# Substitutions in an antibody Fv directed at a helix-turn-helix protein

The starting design was an antibody Fv that sat across the helices and connecting loops of its target, a helix-turn-helix protein from Bacillota. All structures and binding effects described here were computed, not measured.

Target: MYCYPRLRDLREDQDMTQAEVGCLLGTTQQQYYKYEKGIQEIPAHHLIVLADYYHVTVDYLLGRDTKNL

Starting design: VH: EVQLVESGGGLVKPGGSLKLSCAASGFTFSDFLMSWVRQTPEKRLEWVATILSSPKKKYYPDSVKGRFTISRDNAKNSLYLQMSSLRSEDTAMYYCARGPGDSSDGGNVFYWGQGTSVTVSS VL: EIVLTQSPALMAASPGEKVTITCSVSLSVNKDSLFWYQQKSETSPKPWIYGASNLASGVPVRFSGSGSGTSYSLTISSMEAEDAATYYCQQIQNLRMTFGGGTKLEIK

Predicted starting complex, target first:
């Protein structure tokens, strides 16, 4: 199980459905659901798309903070 | 059964305005992103606009940005396209389309209406 | 902008022939964002193949789709008269759509 603590919160803050985030990534609602729940590892190129879309860093998406860097 | 019925097409002069409507039924309208797509007389398919389930999230190609506004009324199951500053190249059949949604079947396909004709001519 | 180029623009096939129509994409897309439509004269486009390879409801099993990245195809294993139509590919990645120019398929 992967842990992606920001994915659901950012999507819900934008009032978006899983299908809509799926379309943003070029994938299905079912595939995005697997990323959001941590059932499947999210590819780095999808993280880049989400970071750009939500105006956050990839570290924020992954739940890492800057004090460790 | 999914139904999308477009209306509001017609003949309009260059520089004019027109508002298209799409009445939706047979599905939970507010759960789906919606789009307008047009087919030119040359049979090219062209994306016109997309609106997400949240009505404030809208996307346009450069060819219509600033001239066209997509909107939706989720309470009335209706999608709209306000067109202004119309040009001859906007002449087309305009289709309402339901995009992907959170459904166990049919939610991964676009579903198209029958279209409404817009002619921009002197 | 992601450009889709269909080939051929026009073709004809005899009953029973194998038909292959291609869609080339200018930048790699995820195959789940790639769709095919069938359009017959005077009707709206109908969903035909979604996610590059999945048949829409009611589509005969003689149709198949394949491909990934920048190259996709629609195949009819054995042409039938009812398959004469125009076929369009579409991509929707990044919430921005583009369409191929269409392939008109006629029966001989």
């Amino acid at each position: 199980m992967y842990c992606y603590p920001r994915l659901r919160d950012l999507r819900e803050d934008q009032d978006m459905t899983q299908a809509e985030v799926g379309c943003l990534l070029g994938t299905t609602q079912q595939q995005y659901y697997k990323y959001e729940k941590g059932i499947q590892e999210i590819p780095a190129h999808h993280l880049i798309v989400l970071a750009d879309y939500y105006h956050v860093t990839v570290d924020y998406l992954l739940g890492r903070d800057t004090k460790n860097l | 059964e999914v139904q999308l019925v477009e209306s509001g097409g017609g003949l309009v002069k260059p520089g004019g305005s027109l508002k298209l409507s799409c009445a939706a039924s047979g599905f939970t309208f507010s759960d789906f992103l919606m789009s307008w797509v047009r087919q030119t007389p040359e049979k090219r398919l062209e994306w016109v606009a997309t609106i997400l389930s949240s009505p404030k999230k809208k996307y346009y190609p450069d060819s219509v940005k600033g001239r066209f506004t997509i909107s939706r009324d989720n309470a009335k199951n209706s999608l709209y396209l306000q067109m202004s500053s119309l040009r001859s190249e906007d002449t087309a059949m305009y289709y309402c389309a339901r995009g992907p949604g959170d459904s166990s079947d049919g939610g991964n396909v676009f579903y198209w209406g029958q279209g409404t004709s817009v002619t921009v001519s002197s | 902008e992601i450009v889709l180029t269909q080939s051929p623009a026009l073709m004809a096939a005899s009953p029973g022939e194998k038909v292959t129509i291609t869609c080339s994409v200018s930048l790699s897309v995820n195959k789940d964002s790639l769709f095919w439509y069938q359009q017959k004269s005077e009707t709206s486009p109908k969903p035909w193949i979604y996610g590059a390879s999945n048949l829409a409801s009611g589509v005969p099993v003689r149709f198949s789709g394949s491909g990934s990245g920048t190259s996709y195809s629609l195949t009819i294993s054995s042409m039938e008269a009812e398959d004469a139509a125009t076929y369009y590919c579409q991509q929707i990645q990044n919430l921005r759509m583009t369409f191929g120019g269409g392939t008109k398929l006629e029966i001989k």

Numbering is sequential along each chain, and binder residues are marked VH or VL. CDR-H2 lay against target Q14, D15, M16, E20 and Y53, while CDR-H3 reached target A19 and Q29. VH L33, VH P100, VL I92 and VL L95 gathered around target C23, and CDR-L3 and CDR-L1 continued along the target to T28. Each trial made one substitution in the template, meaning the best design up to that point.

Trial 1. VH S53K replaced a CDR-H2 serine that hydrogen-bonded to target E20 through both side chain and backbone. Against the template, it was predicted to leave binding about unchanged, and it was not kept. The lysine retained the backbone bond, formed a salt bridge with target D15 and rested on target T17. These gains may have offset the lost side-chain bond.

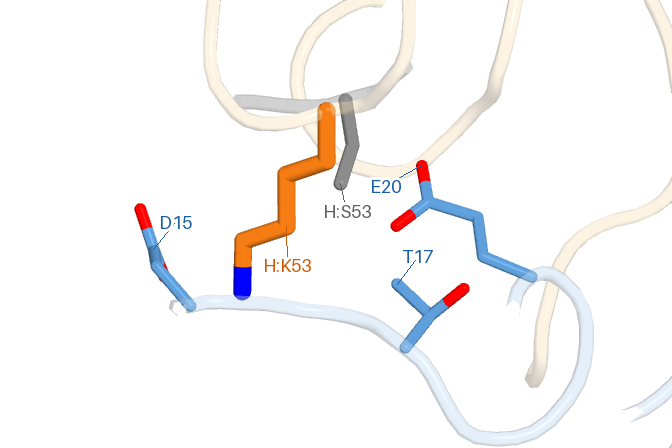
VH S53K with target D15, T17 and E20, showing the old side chain in gray, the new one in orange and target residues in blue. These views use one predicted model apiece and draw its polar contacts as dashes; the text follows the consensus of the predictions, so the two can differ.

Trial 2. VL N94L changed a CDR-L3 asparagine whose backbone hydrogen-bonded to that of target L24. The computed binding outlook was positive, and the variant became the template. The leucine preserved that bond and added contact with target V49, suggesting that a nonpolar side chain suited this hydrophobic spot better than an amide.

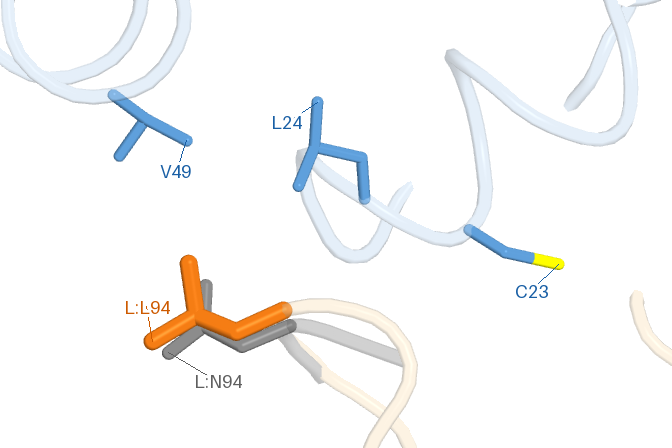
VL N94L with target C23, L24 and V49.

Trial 3. VH P100E exchanged the CDR-H3 proline that lay against target C23. After this substitution, the Fv was predicted to bind far more loosely, and the template was retained. The variant could not be placed reliably on the target, so its contacts were unknown. Losing the ring's restraint on the loop, or bringing a charge into a largely nonpolar cluster, may have been responsible.

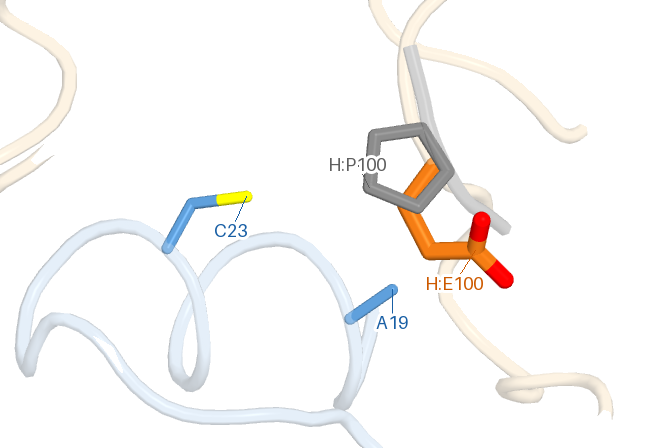
VH P100E laid onto the template's pose, with target A19 and C23.

Trial 4. VH G106I added a branched side chain to a CDR-H3 glycine that only grazed target T28 and Q30. Modelled binding afterward was about the same, and the glycine stayed. The isoleucine made no consistent contact with the target, so its bulk apparently added nothing to the interface.

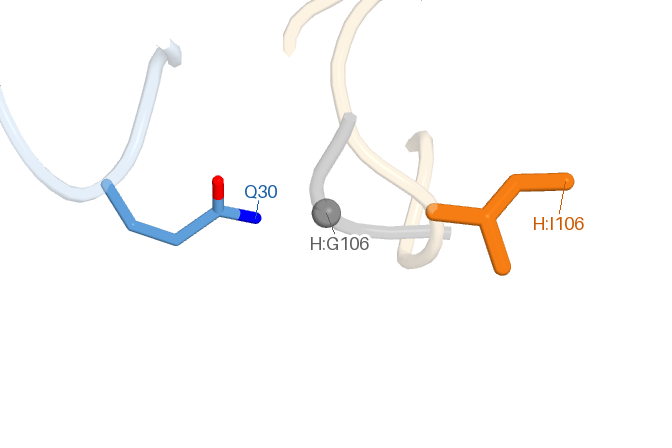
VH G106I with target Q30.

Trial 5. VL Q93Y replaced a CDR-L3 glutamine that rested on target G26. The prediction was for stronger binding, and the substitution joined VL N94L in the template. The tyrosine lay against target L25. VL L94 and VL L95 gained backbone hydrogen bonds to the backbone of target C23, and VH N108 gained a hydrogen bond to target Q30, while VL S33 lost its backbone bond to target G26. The aromatic ring probably offered target L25 a better nonpolar partner and helped seat the loop.

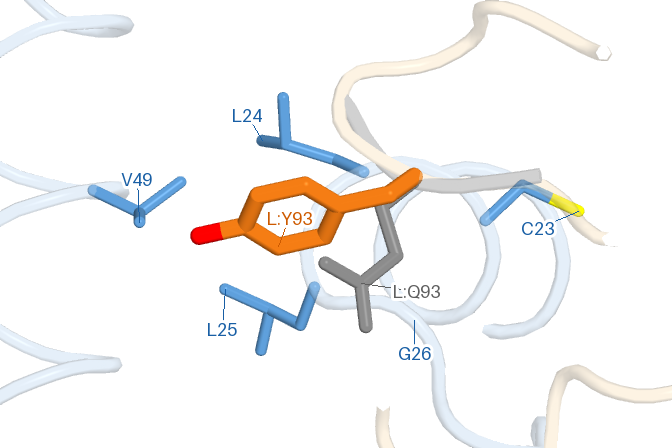
VL Q93Y with target C23, L24, L25, G26 and V49.

Trial 6. VL Y93R put arginine in place of the tyrosine that contacted target L25. With it in place, predicted binding fell, and the tyrosine was retained. The arginine lay on target G26, as glutamine had, and the bond from VH N108 to target Q30 disappeared. Both flexible polar residues thus missed target L25, supporting the inference that this contact mattered.

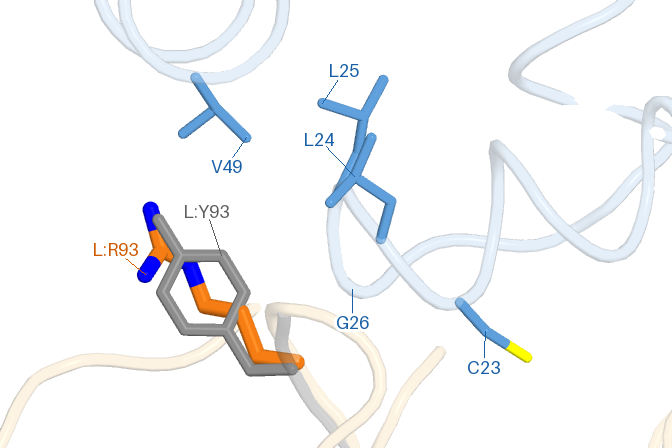
VL Y93R with target C23, L24, L25, G26 and V49.

Trial 7. VL L94T changed the leucine that touched target V49 and made backbone bonds to target C23 and L24. Against the template, it was predicted to give a far poorer binder and was discarded. No dependable binding pose emerged. Threonine, shorter and branched near the backbone, may have lost the nonpolar contact and also disturbed the backbone pairing.

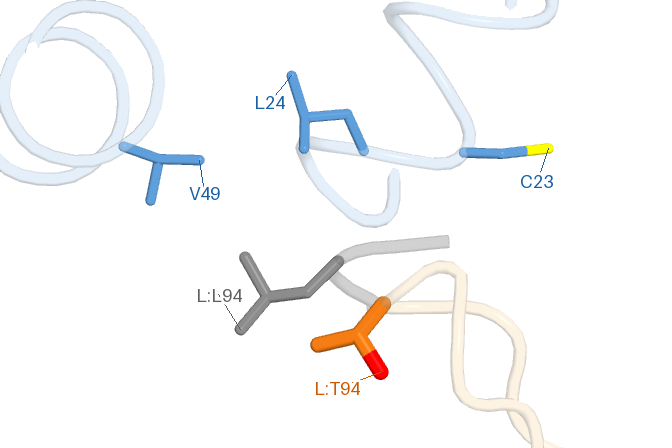
VL L94T laid onto the template's pose, with target C23, L24 and V49.

Trial 8. VH L52D replaced a CDR-H2 leucine that sat against target M16 and E20. The computed binding outlook was strongly negative, and the leucine stayed. The aspartate brought its negative charge close to that of target E20. Elsewhere, VH K57 shifted from target M16 to target Y53, which VL L95 no longer touched. Target D15 gained a contact with VH S54 and a salt bridge with VH K56, but charge repulsion and lost nonpolar packing probably outweighed these.

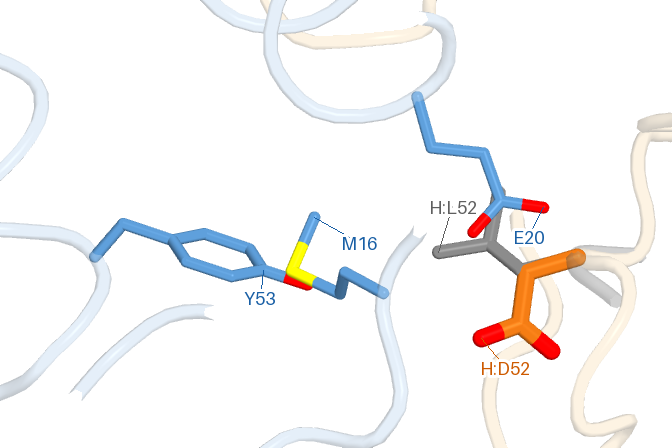
VH L52D with target M16, E20 and Y53.

Trial 9. VL N30S shortened a CDR-L1 residue in contact with target G26. After the substitution, the Fv was expected to bind much as before, and the template stood. The serine only brushed target G26, which suggested that the original contact contributed little.

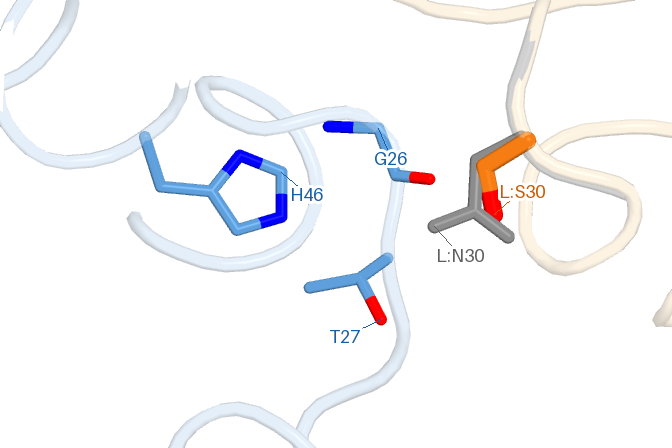
VL N30S with target G26, T27 and H46.

Trial 10. VH S53R replaced the serine that bonded to target E20 through side chain and backbone. Predicted binding afterward was essentially the same, and the serine was retained. The arginine kept the backbone bond and spread over target D15, M16, T17 and E20. As with lysine, broader contact may merely have compensated for the missing hydroxyl bond.

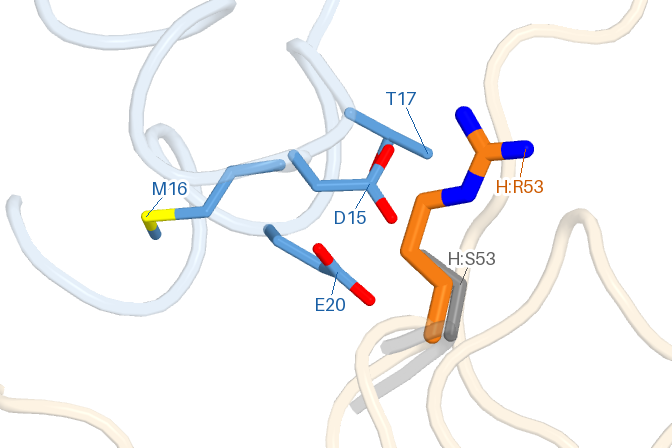
VH S53R with target D15, M16, T17 and E20.

Trial 11. VH Y59N exchanged a CDR-H2 tyrosine that hydrogen-bonded to target Y53. In the prediction, this made binding little different, and it was not adopted. The asparagine had no persistent target contact. The original bond was probably worth little, as often happens when water can take a partner's place.

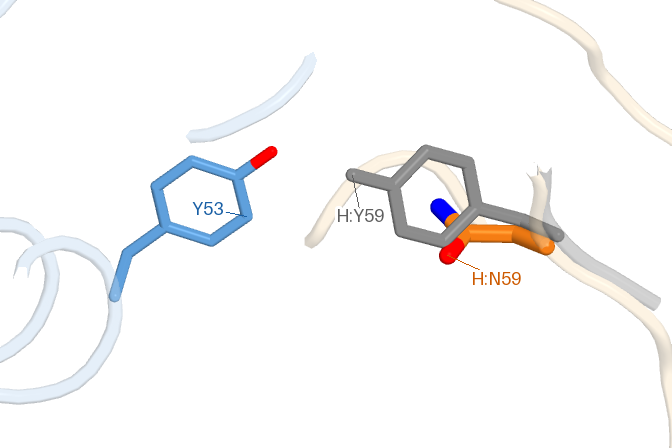
VH Y59N with target Y53.

Trial 12. VH K57H changed a CDR-H2 lysine that hydrogen-bonded to target Q14 and lay against target Q14 and M16. With histidine in place, modelled binding stayed about level, and the template was unchanged. The histidine touched target Q14 and bonded to its backbone but no longer reached target M16. Target D15 gained a contact with VH S54 and a salt bridge with VH K56, so gains and losses appeared to balance.

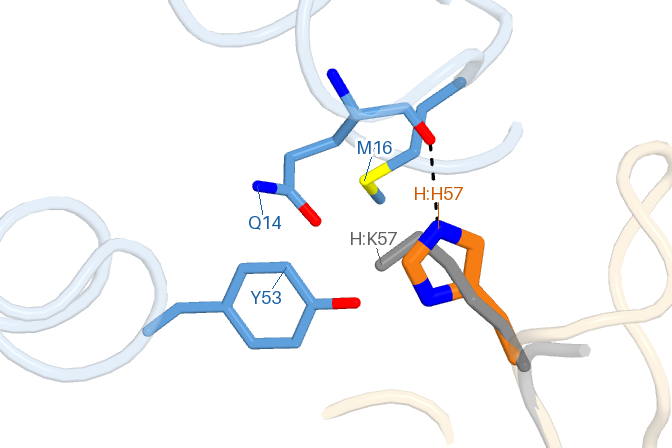
VH K57H with target Q14, M16 and Y53.

Trial 13. VL S33L enlarged a CDR-L1 serine that rested on target G26. Against the template, it was predicted to give a comparable binder and was not carried forward. The leucine touched target C23, G26 and T27. The contacts did not explain why this wider reach brought no gain.

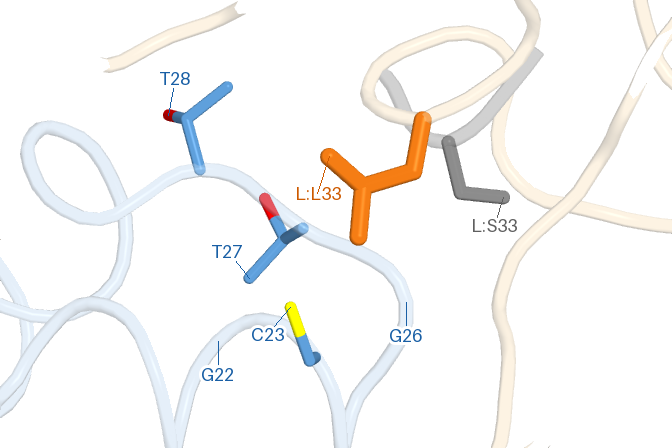
VL S33L with target G22, C23, G26, T27 and T28.

Trial 14. VH N108D placed a carboxylate where a CDR-H3 amide hydrogen-bonded to target Q30. The computed binding outlook was neutral, and the asparagine stayed. The aspartate also bonded to target Q30, presumably because either side chain could accept a hydrogen bond from glutamine.

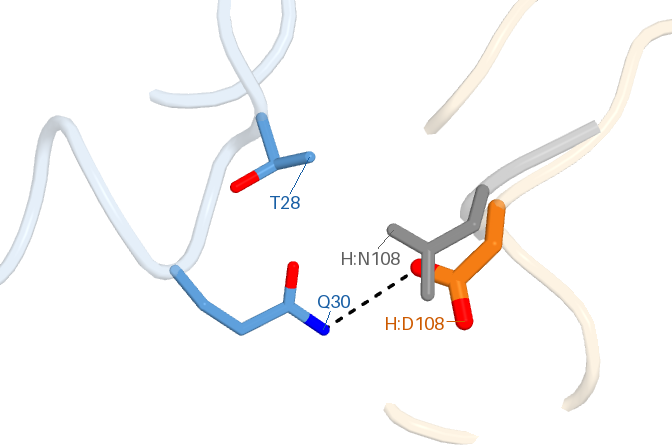
VH N108D with target T28 and Q30.

Trial 15. VH D102N neutralized a CDR-H3 aspartate that contacted target T17, Q18 and Q29 and hydrogen-bonded to the backbone of target Q18 and A19. Afterward, the Fv was expected to bind about as tightly, and the template stood. The asparagine kept only the contact with target Q29. The lost bonds may have been offset by the lower cost of removing water from a neutral group, though the contacts alone did not explain the result.

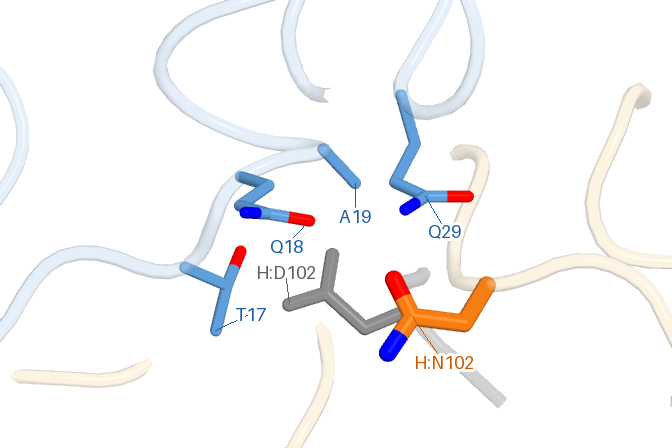
VH D102N with target T17, Q18, A19 and Q29.

Trial 16. VH F32Y added a hydroxyl to a CDR-H1 phenylalanine in marginal contact with target E20. Computed binding after the substitution was about the same, and it was not kept. The tyrosine likewise only skimmed target E20, and its hydroxyl apparently found no partner on the target.

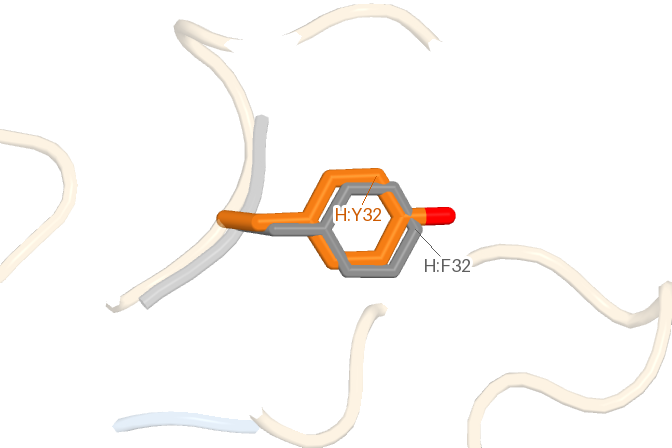
VH F32Y, with no target residue near enough to be drawn.

Trial 17. VH P100N replaced the proline against target C23 with a neutral amide. The prediction was for weaker binding, and the proline was retained. The asparagine still touched target C23, but VH D102 lost contact with target T17. Since VH D102N had lost that contact with little effect, a likelier reason was that proline held CDR-H3 in shape, which would also fit VH P100E.

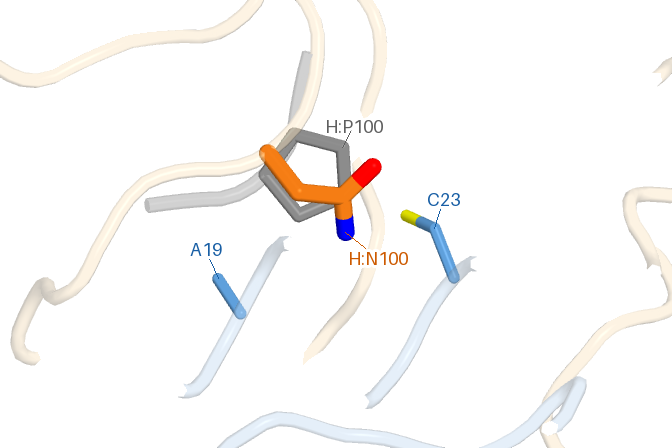
VH P100N with target A19 and C23.

The best design overall carried VL Q93Y/N94L. It was predicted to bind far better than the starting design, and its interface was modelled with confidence.

Final design: VH: EVQLVESGGGLVKPGGSLKLSCAASGFTFSDFLMSWVRQTPEKRLEWVATILSSPKKKYYPDSVKGRFTISRDNAKNSLYLQMSSLRSEDTAMYYCARGPGDSSDGGNVFYWGQGTSVTVSS VL: EIVLTQSPALMAASPGEKVTITCSVSLSVNKDSLFWYQQKSETSPKPWIYGASNLASGVPVRFSGSGSGTSYSLTISSMEAEDAATYYCQQIYLLRMTFGGGTKLEIK

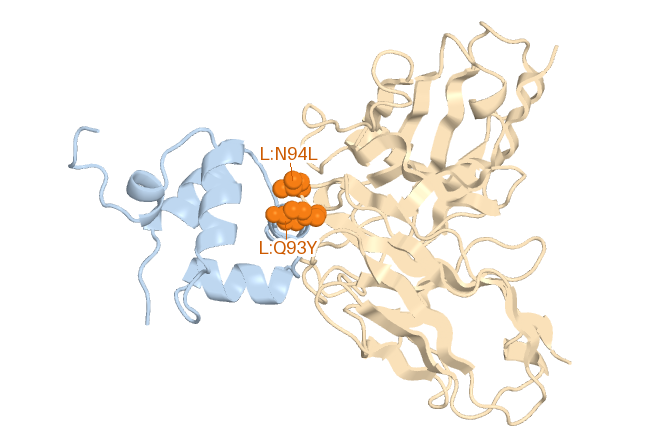
The final complex, with the target in pale blue, the binder in pale orange and the side chains of VL Q93Y/N94L as orange spheres.

The predictions favored a binder that paired its CDR-L3 backbone with target C23 and L24 and covered the nonpolar residues nearby, with an aromatic tyrosine at VL 93 against target L25 and a leucine at VL 94 against target V49. They also favored keeping a rigid proline at VH 100 beside target C23 and a nonpolar leucine at VH 52 over target M16 and E20. The polar contacts at VH 53, 57, 59, 102 and 108 tolerated the single substitutions tried, as did VH 32, VH 106, VL 30 and VL 33, but none offered a gain. The choices to avoid, on these predictions, were an acidic residue at VH 52 next to target E20, a polar or charged replacement for VH P100, a small polar side chain at VL 94 and a flexible polar one at VL 93.